The target is a cell wall hydrolase from Eubacteriales, shown here as a sequence that may be one domain of the full protein.

Target sequence: MRYELTAEERDTVERVVMAEAGGESYEGQVLVAQCILNAAEKLGQQPSEAVVTLRYAKGRPEPTQSVRDAVAAVFDRGETITDEPILYFYAPARTTSEWHESQIFVIEVGGHRFFAERSTQ

Starting binder, a 67-residue minibinder: SAELIRAVRKGFIDYITEEGDDAADATLNSFLAQLAAIKKNNKLTPGELKMNDQVRDSVRIFMALPR

All the structures and binding outcomes below come from computation; nothing here has been measured. Each step edits the parent, meaning the best design so far, and the first parent is the starting binder.

## Step 1: D57A

Q: Up, down, or flat: predicted binding after D57A?

A: Down, by a plain margin in the prediction, so the parent stays. Asp57 sits on the binder's third helix, where it packs against the target's Lys42 and forms a salt bridge with it. It also lies close to the target's Glu117, a like charge. Ala57 still packs on Lys42 but has no charge to pair with it. The binder's Arg56 picks up a salt bridge with Glu117, yet also comes near Lys42. The likely reason for the drop is the lost charge pairing, which relief from Glu117 doesn't seem to repay.

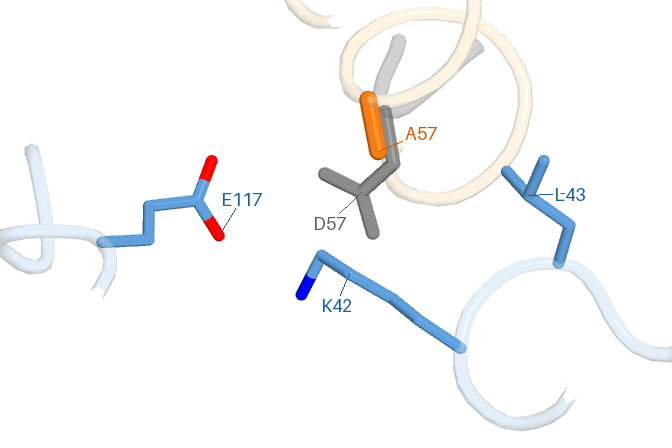
D57A beside the target's Lys42, Leu43 and Glu117, with the old side chain in gray, the new one in orange and the target's residues in blue. These views use one predicted model apiece and draw its polar contacts as dashes; the text counts only contacts that most of the models share.

## Step 2: R9H

Q: Predict the outcome of R9H on complex formation with the target.

A: Predicted to leave complex formation about as it was, so the parent stays. Arg9, on the binder's first helix, makes only a glancing contact with the target's Gln45, and His9 makes no steady contact at all. There was probably little to lose here. The binder's Ile16 also stops packing on the target's Leu54 in this model, and the contacts don't show why that costs nothing.

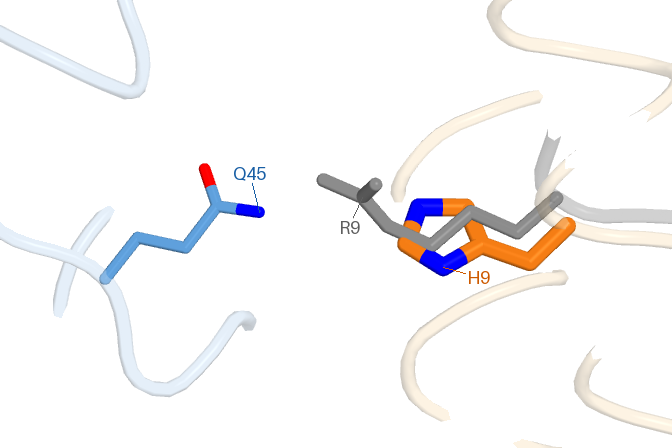
R9H, with the target's Gln45.

## Step 3: D21L/S58P/F62P

Q: Would ordering D21L/S58P/F62P give me a better binder than I have now?

A: No, a much worse binder is predicted, and the parent stays. In the parent, Asp21 is a loop residue with a salt bridge to the target's Lys58. On the third helix, Ser58 lightly touches the target's Leu43 and Leu54, while Phe62 packs on Leu54 and Arg55. The model finds no reliable placement for the triple variant, so its new contacts can't be read. Two prolines inside a helix are a likely problem, since proline fits poorly there, but the three edits can't be told apart.

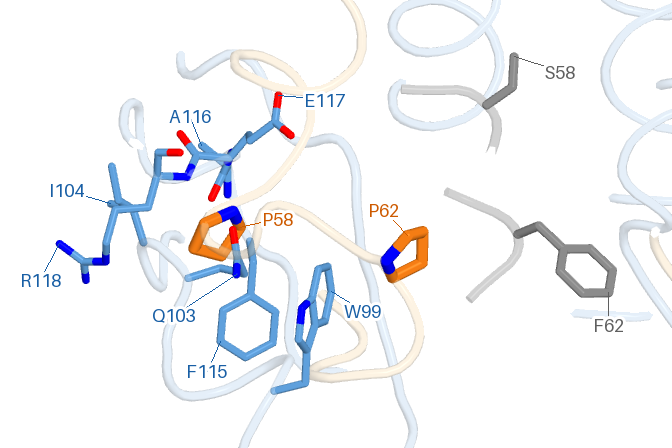
S58P and F62P, with the variant laid onto the parent's pose near the target's Trp99, Phe115 and Glu117.

## Step 4: R60L

Q: I'm tempted to drop R60L from the panel. Would that mean missing a better binder?

A: No, drop it; predicted binding falls a long way, and the parent stays. Arg60, on the third helix, forms a salt bridge with the target's Glu117. Leucine is uncharged and can't replace that pairing. The model no longer settles on a trustworthy pose, so what Leu60 does instead is unknown. Losing the positive charge opposite Glu117 is the simplest inference.

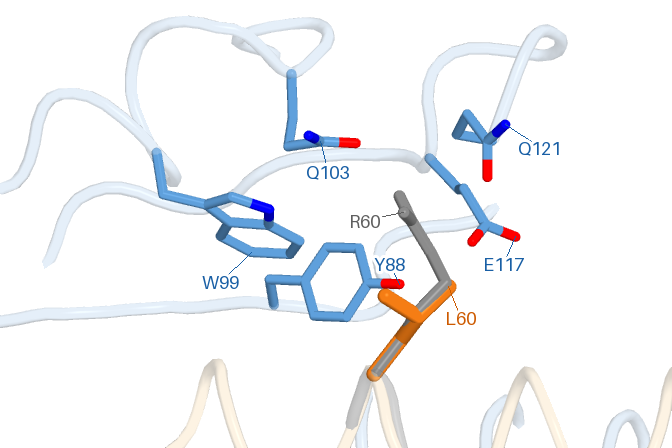
R60L, with the variant laid onto the parent's pose near the target's Tyr88, Trp99 and Glu117.

## Step 5: I16Q

Q: Up, down, or flat: predicted binding after I16Q?

A: Down, and by a large amount in the prediction; the parent stays. Ile16 is on the first helix, packed against the target's Leu54. Glutamine puts a polar side chain where a greasy one met another greasy one. That mismatch probably matters, though the variant has no dependable modelled pose in which to check it.

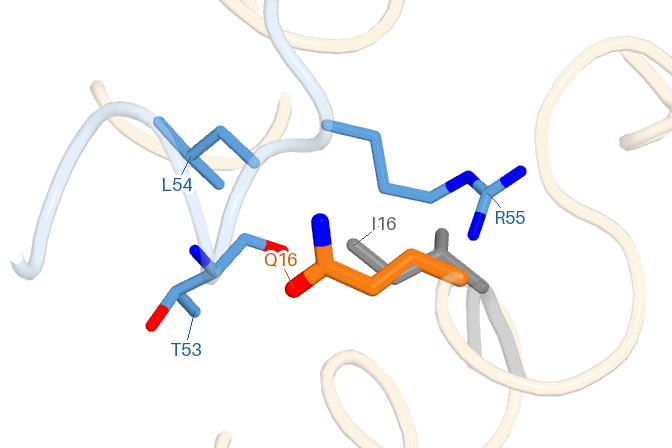
I16Q, with the variant laid onto the parent's pose near the target's Thr53, Leu54 and Arg55.

## Step 6: I61W

Q: Predict the outcome of I61W on complex formation with the target.

A: Complex formation is predicted to be strongly disfavoured, and the parent stays. Ile61, on the third helix, packs against five target residues: Ala39, Leu43, Leu54, Tyr56 and Leu87. Trp61 keeps Leu43, Leu54 and Leu87, gives up Ala39 and Tyr56, and adds packing on Lys42 and Tyr88 plus a hydrogen bond to Tyr88. The whole binder shifts, however. Phe12 and Ile16 leave Leu54, and Asp21 loses its salt bridge with Lys58. Tryptophan is much larger than isoleucine, so it may simply not fit without moving the binder.

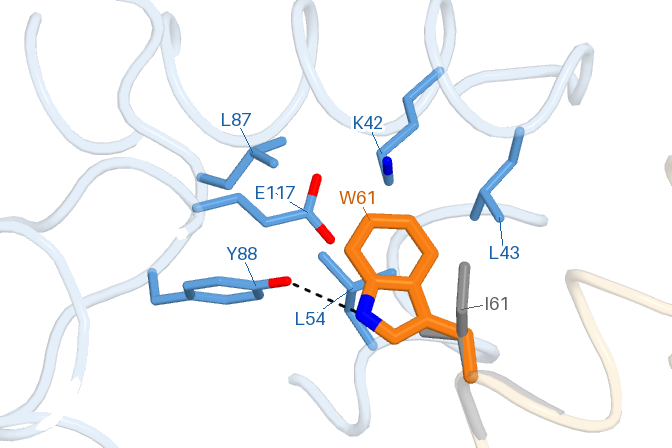
I61W, with the old binder laid onto the new pose near the target's Leu43, Leu54, Leu87 and Tyr88.

## Step 7: R9G/G20Y/R60A

Q: Would ordering R9G/G20Y/R60A give me a better binder than I have now?

A: No, a far worse binder is predicted, and the parent stays. Arg9 grazes the target's Gln45, Gly20 in the loop grazes Arg55, and Arg60 holds the salt bridge with Glu117. The triple variant has no pose the model trusts. R60A removes the same charge as R60L, which falls far on its own, so it is a fair suspect. This step doesn't isolate it from the other two.

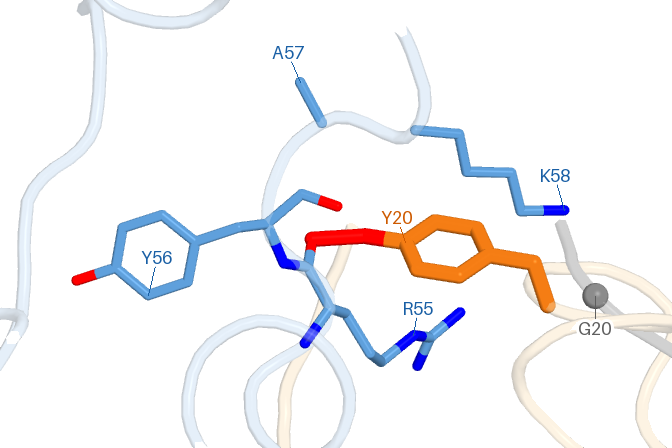
G20Y from the triple edit, with the target's Arg55, Tyr56, Ala57 and Lys58.

## Step 8: D21I

Q: I'm tempted to drop D21I from the panel. Would that mean missing a better binder?

A: No, drop it; predicted binding declines sharply, and the parent stays. Asp21 pairs its negative charge with the target's Lys58. Ile21 merely brushes that lysine. A bulky, greasy side chain offers nothing to a positive charge, which is the likely reason this edit does badly.

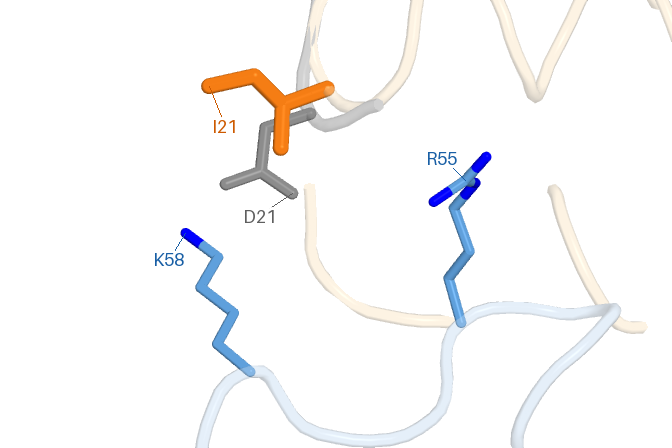
D21I, with the target's Arg55 and Lys58.

## Step 9: R9Q/D57P/R67E

Q: Up, down, or flat: predicted binding after R9Q/D57P/R67E?

A: Down, with a large predicted loss; the parent stays. Arg9 and Arg67 make only slight contacts, with the target's Gln45 and Lys58 respectively. Asp57 does more, packing on Lys42 and bridging to it. The model offers no firm pose for the variant. D57P both removes that charge and places a proline within the third helix, so it may carry much of the loss, but the edits were only tried together.

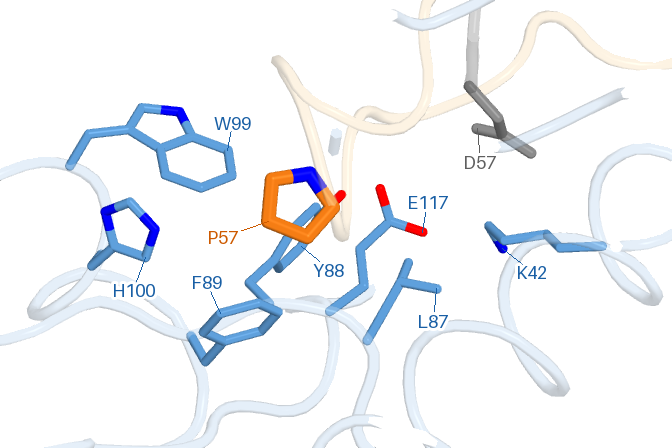
D57P from the triple edit, with the variant laid onto the parent's pose near the target's Lys42, Tyr88 and Glu117.

## Step 10: D57L/R60S/F62I

Q: Predict the outcome of D57L/R60S/F62I on complex formation with the target.

A: Complex formation is predicted to be heavily disfavoured, so the parent stays. All three positions are on the third helix. Asp57 bridges to the target's Lys42, Arg60 bridges to Glu117, and Phe62 packs on Leu54 and Arg55. The edits remove both charges and swap an aromatic ring for a smaller side chain. With no settled pose, the loss can't be divided among them.

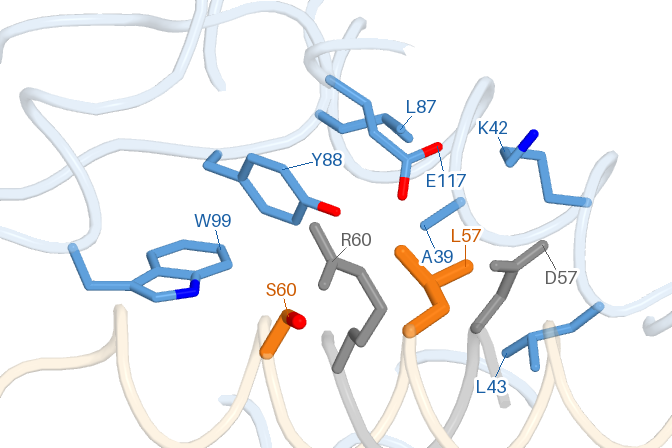
D57L and R60S, with the target's Lys42, Leu43, Tyr88 and Glu117.

## Step 11: D21A

Q: Would ordering D21A give me a better binder than I have now?

A: No, a worse binder is predicted, by a plain margin, and the parent stays. Ala21 makes no steady contact with the target, so the salt bridge from Asp21 to Lys58 is gone. The drop is smaller than for D21I. Losing the negative charge probably hurts in both cases, with isoleucine's greasy bulk perhaps adding to the cost.

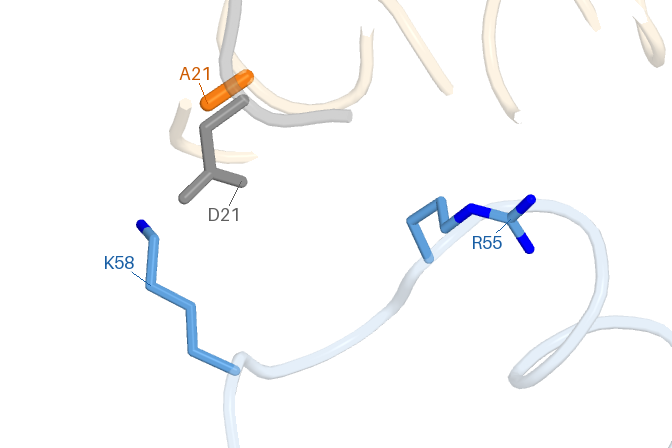
D21A, with the target's Arg55 and Lys58.

## Step 12: F12Y/D57Q/S58L

Q: I'm tempted to drop F12Y/D57Q/S58L from the panel. Would that mean missing a better binder?

A: No, drop it; predicted binding falls steeply, and the parent stays. Phe12, on the first helix, packs on the target's Leu54. Asp57 bridges to Lys42, and Ser58 lightly touches Leu43 and Leu54. Glutamine is polar but uncharged, so it can't keep the salt bridge. That may contribute, but the model gives no reliable pose, and nothing separates the three edits.

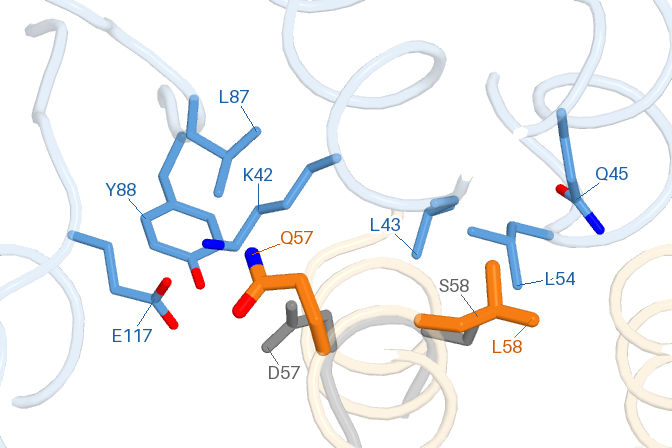
D57Q and S58L, with the variant laid onto the parent's pose near the target's Lys42, Leu43, Leu54 and Glu117.

## Step 13: I16L

Q: Up, down, or flat: predicted binding after I16L?

A: Down, plainly but not drastically in the prediction; the parent stays. Ile16 packs firmly on the target's Leu54, whereas Leu16 only skims Thr53, Leu54 and Arg55. Both side chains are greasy and about the same size, so the difference probably lies in their shape. The fall is milder than with polar Gln16.

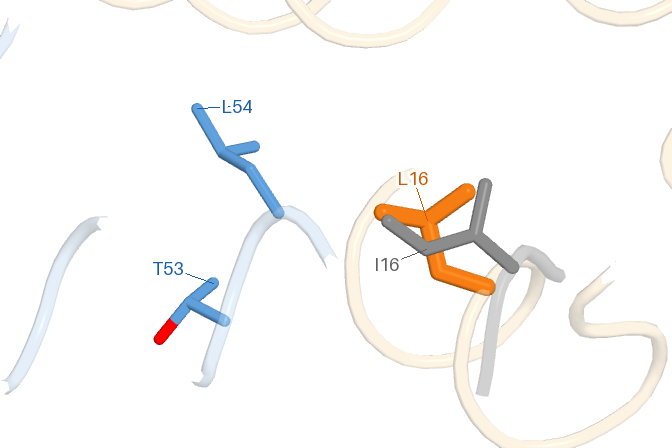
I16L, with the target's Thr53 and Leu54.

## Step 14: L65F

Q: Predict the outcome of L65F on complex formation with the target.

A: Complex formation is predicted to be favoured, by a plain margin, and L65F carries forward into a new parent. Leu65, in the loop after the third helix, packs on the target's Leu54 and Tyr56. Phe65 keeps Leu54, leaves Tyr56 and reaches Arg55, Tyr88 and Trp99. The binder shifts as well: Ile13 now packs on Glu49, and Ile16 trades Leu54 for Val52 and Thr53. Phe12's packing on Leu54 and Asp21's bridge to Lys58 are lost. A larger, aromatic side chain beside Tyr88 and Trp99 is a likely source of the gain.

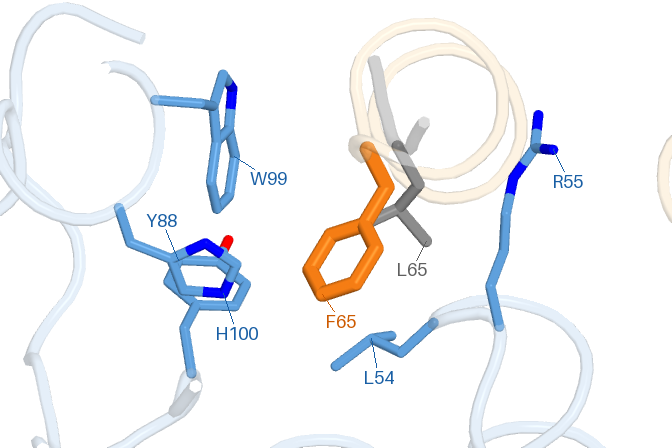
L65F, with the old binder laid onto the new pose near the target's Leu54, Arg55, Tyr88 and Trp99.

## Step 15: F62K

Q: Would ordering F62K give me a better binder than I have now?

A: No, a far worse binder is predicted, and the parent stays. In the new parent, Phe62 packs on the target's Thr53 and Arg55, and its backbone hydrogen-bonds to Arg55. Lys62 keeps all of that and adds a side-chain hydrogen bond to the backbone of Val52. But it also sets a positive charge close to Arg55, which is positive too, and Pro66 stops packing on His100. The like charges and the lost aromatic ring probably outweigh the added bond.

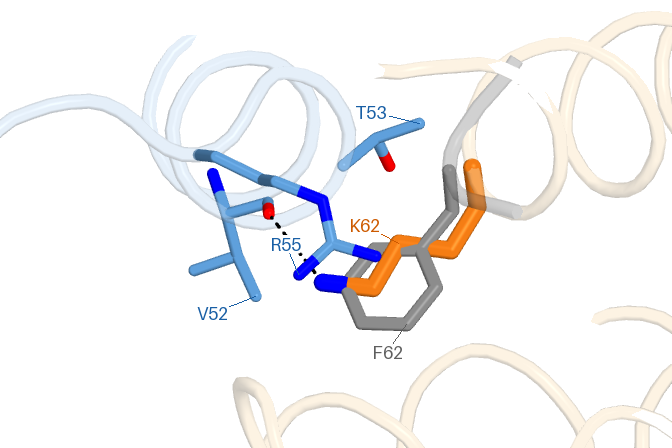
F62K, with the target's Val52, Thr53 and Arg55.

## Step 16: R9K/D53N/R67Q

Q: I'm tempted to drop R9K/D53N/R67Q from the panel. Would that mean missing a better binder?

A: Yes, keep it; it is predicted to bind better, by a plain margin, and all three edits join the parent. Since the shift at step 14, Arg9 has a salt bridge with the target's Glu49. Lys9 keeps it and adds a side-chain hydrogen bond to the backbone of Gly44. Position 53, on the third helix, has no steady contact before or after. Arg67, near the end of the chain, packs on Arg55 despite the like charge, while Gln67 makes no steady contact. Easing that repulsion may help, but the credit belongs to the three edits jointly.

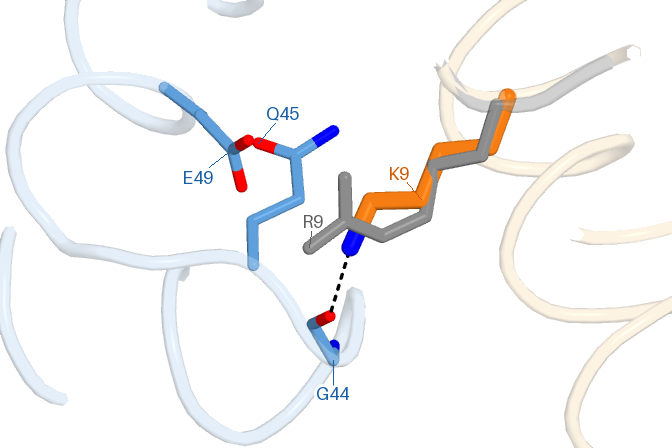
R9K from the triple edit, with the target's Gly44, Gln45 and Glu49.

## Step 17: E18K/E19K/F65L

Q: Up, down, or flat: predicted binding after E18K/E19K/F65L?

A: Down, by a large predicted margin; the parent stays. Positions 18 and 19, on the first helix, touch nothing steadily with either side chain. F65L returns leucine to position 65, which again packs on the target's Leu54 and Tyr56 and gives up Arg55, Tyr88 and Trp99. The pose shifts too: Phe12 regains Leu54 and Asp21 regains Lys58, while Lys9 loses both Gly44 and Glu49. Losing the aromatic ring is a likely factor, though two charge reversals came with it.

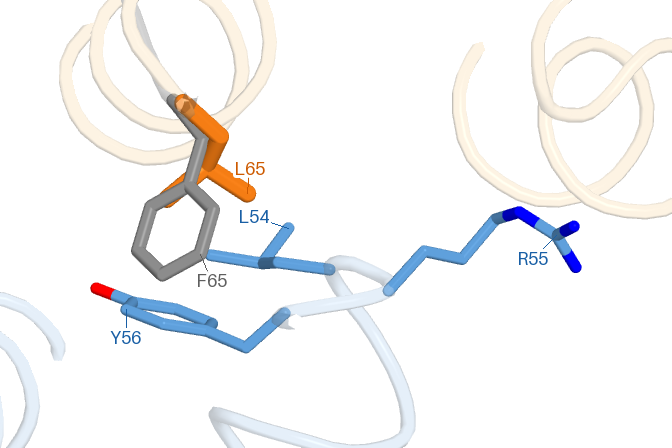
F65L from the triple edit, with the old binder laid onto the new pose near the target's Leu54, Arg55 and Tyr56.

## Step 18: A24S/F65L/Q67R

Q: Predict the outcome of A24S/F65L/Q67R on complex formation with the target.

A: Complex formation is predicted to be strongly disfavoured, and the parent stays. Position 24, in a loop, has no steady contact as alanine or serine. Leu65 again swaps Arg55, Tyr88 and Trp99 for Tyr56, and Arg67 only grazes the target's Lys58, another positive charge. Lys9 loses its contacts with Gly44 and Glu49 once more. The missing ring at position 65 is again a reasonable suspect, not an isolated cause.

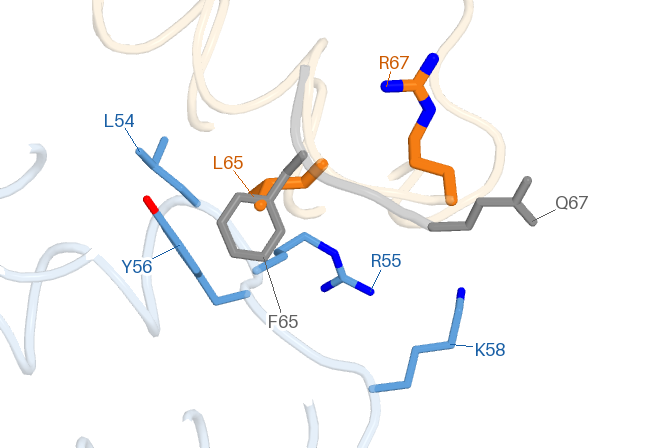
F65L and Q67R, with the old binder laid onto the new pose near the target's Leu54, Arg55, Tyr56 and Lys58.

## The final design

The best design overall is the parent from step 16, which carries R9K, D53N, L65F and R67Q and is predicted to bind better than the starting binder.

Final sequence: SAELIRAVKKGFIDYITEEGDDAADATLNSFLAQLAAIKKNNKLTPGELKMNNQVRDSVRIFMAFPQ

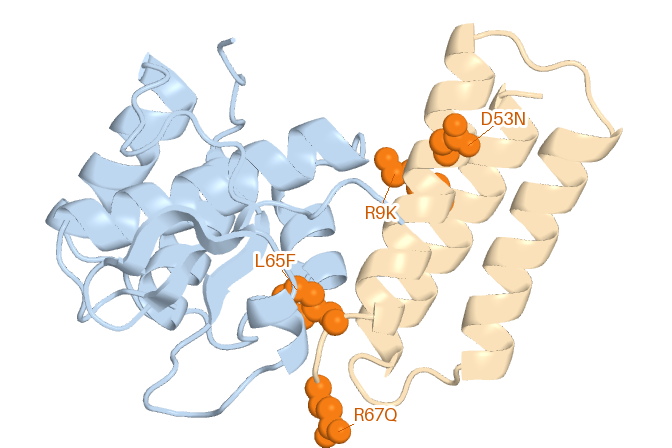
The whole final complex, with the target in pale blue, the binder in pale orange and the side chains that differ from the start as orange spheres.

## What this target wants from a binder

The predictions favor an aromatic side chain at position 65, facing the target's Leu54, Arg55, Tyr88 and Trp99. L65F gains on its own, and both sets that undo it fall far.

Position 16 favors isoleucine against the stretch from Val52 to Leu54; leucine is worse and glutamine much worse. Isoleucine also looks right at position 61, where tryptophan does badly. Position 62 favors phenylalanine, and a lysine there sits too near the target's Arg55.

Charges should oppose the target's. An acid at position 21 can pair with Lys58, or with Arg55 in the final pose, and both single replacements lose. Asp57 suits Lys42 and Arg60 suits Glu117 in the starting pose; neither pairing appears in the final one, so their value there is untested. Lys9 pairs with Glu49, but its benefit over arginine was never isolated, nor was that of Gln67.

What to avoid is a greasy side chain in place of a paired charge, a positive charge beside Arg55 and, more tentatively, proline within the third helix, which was only tried in combinations.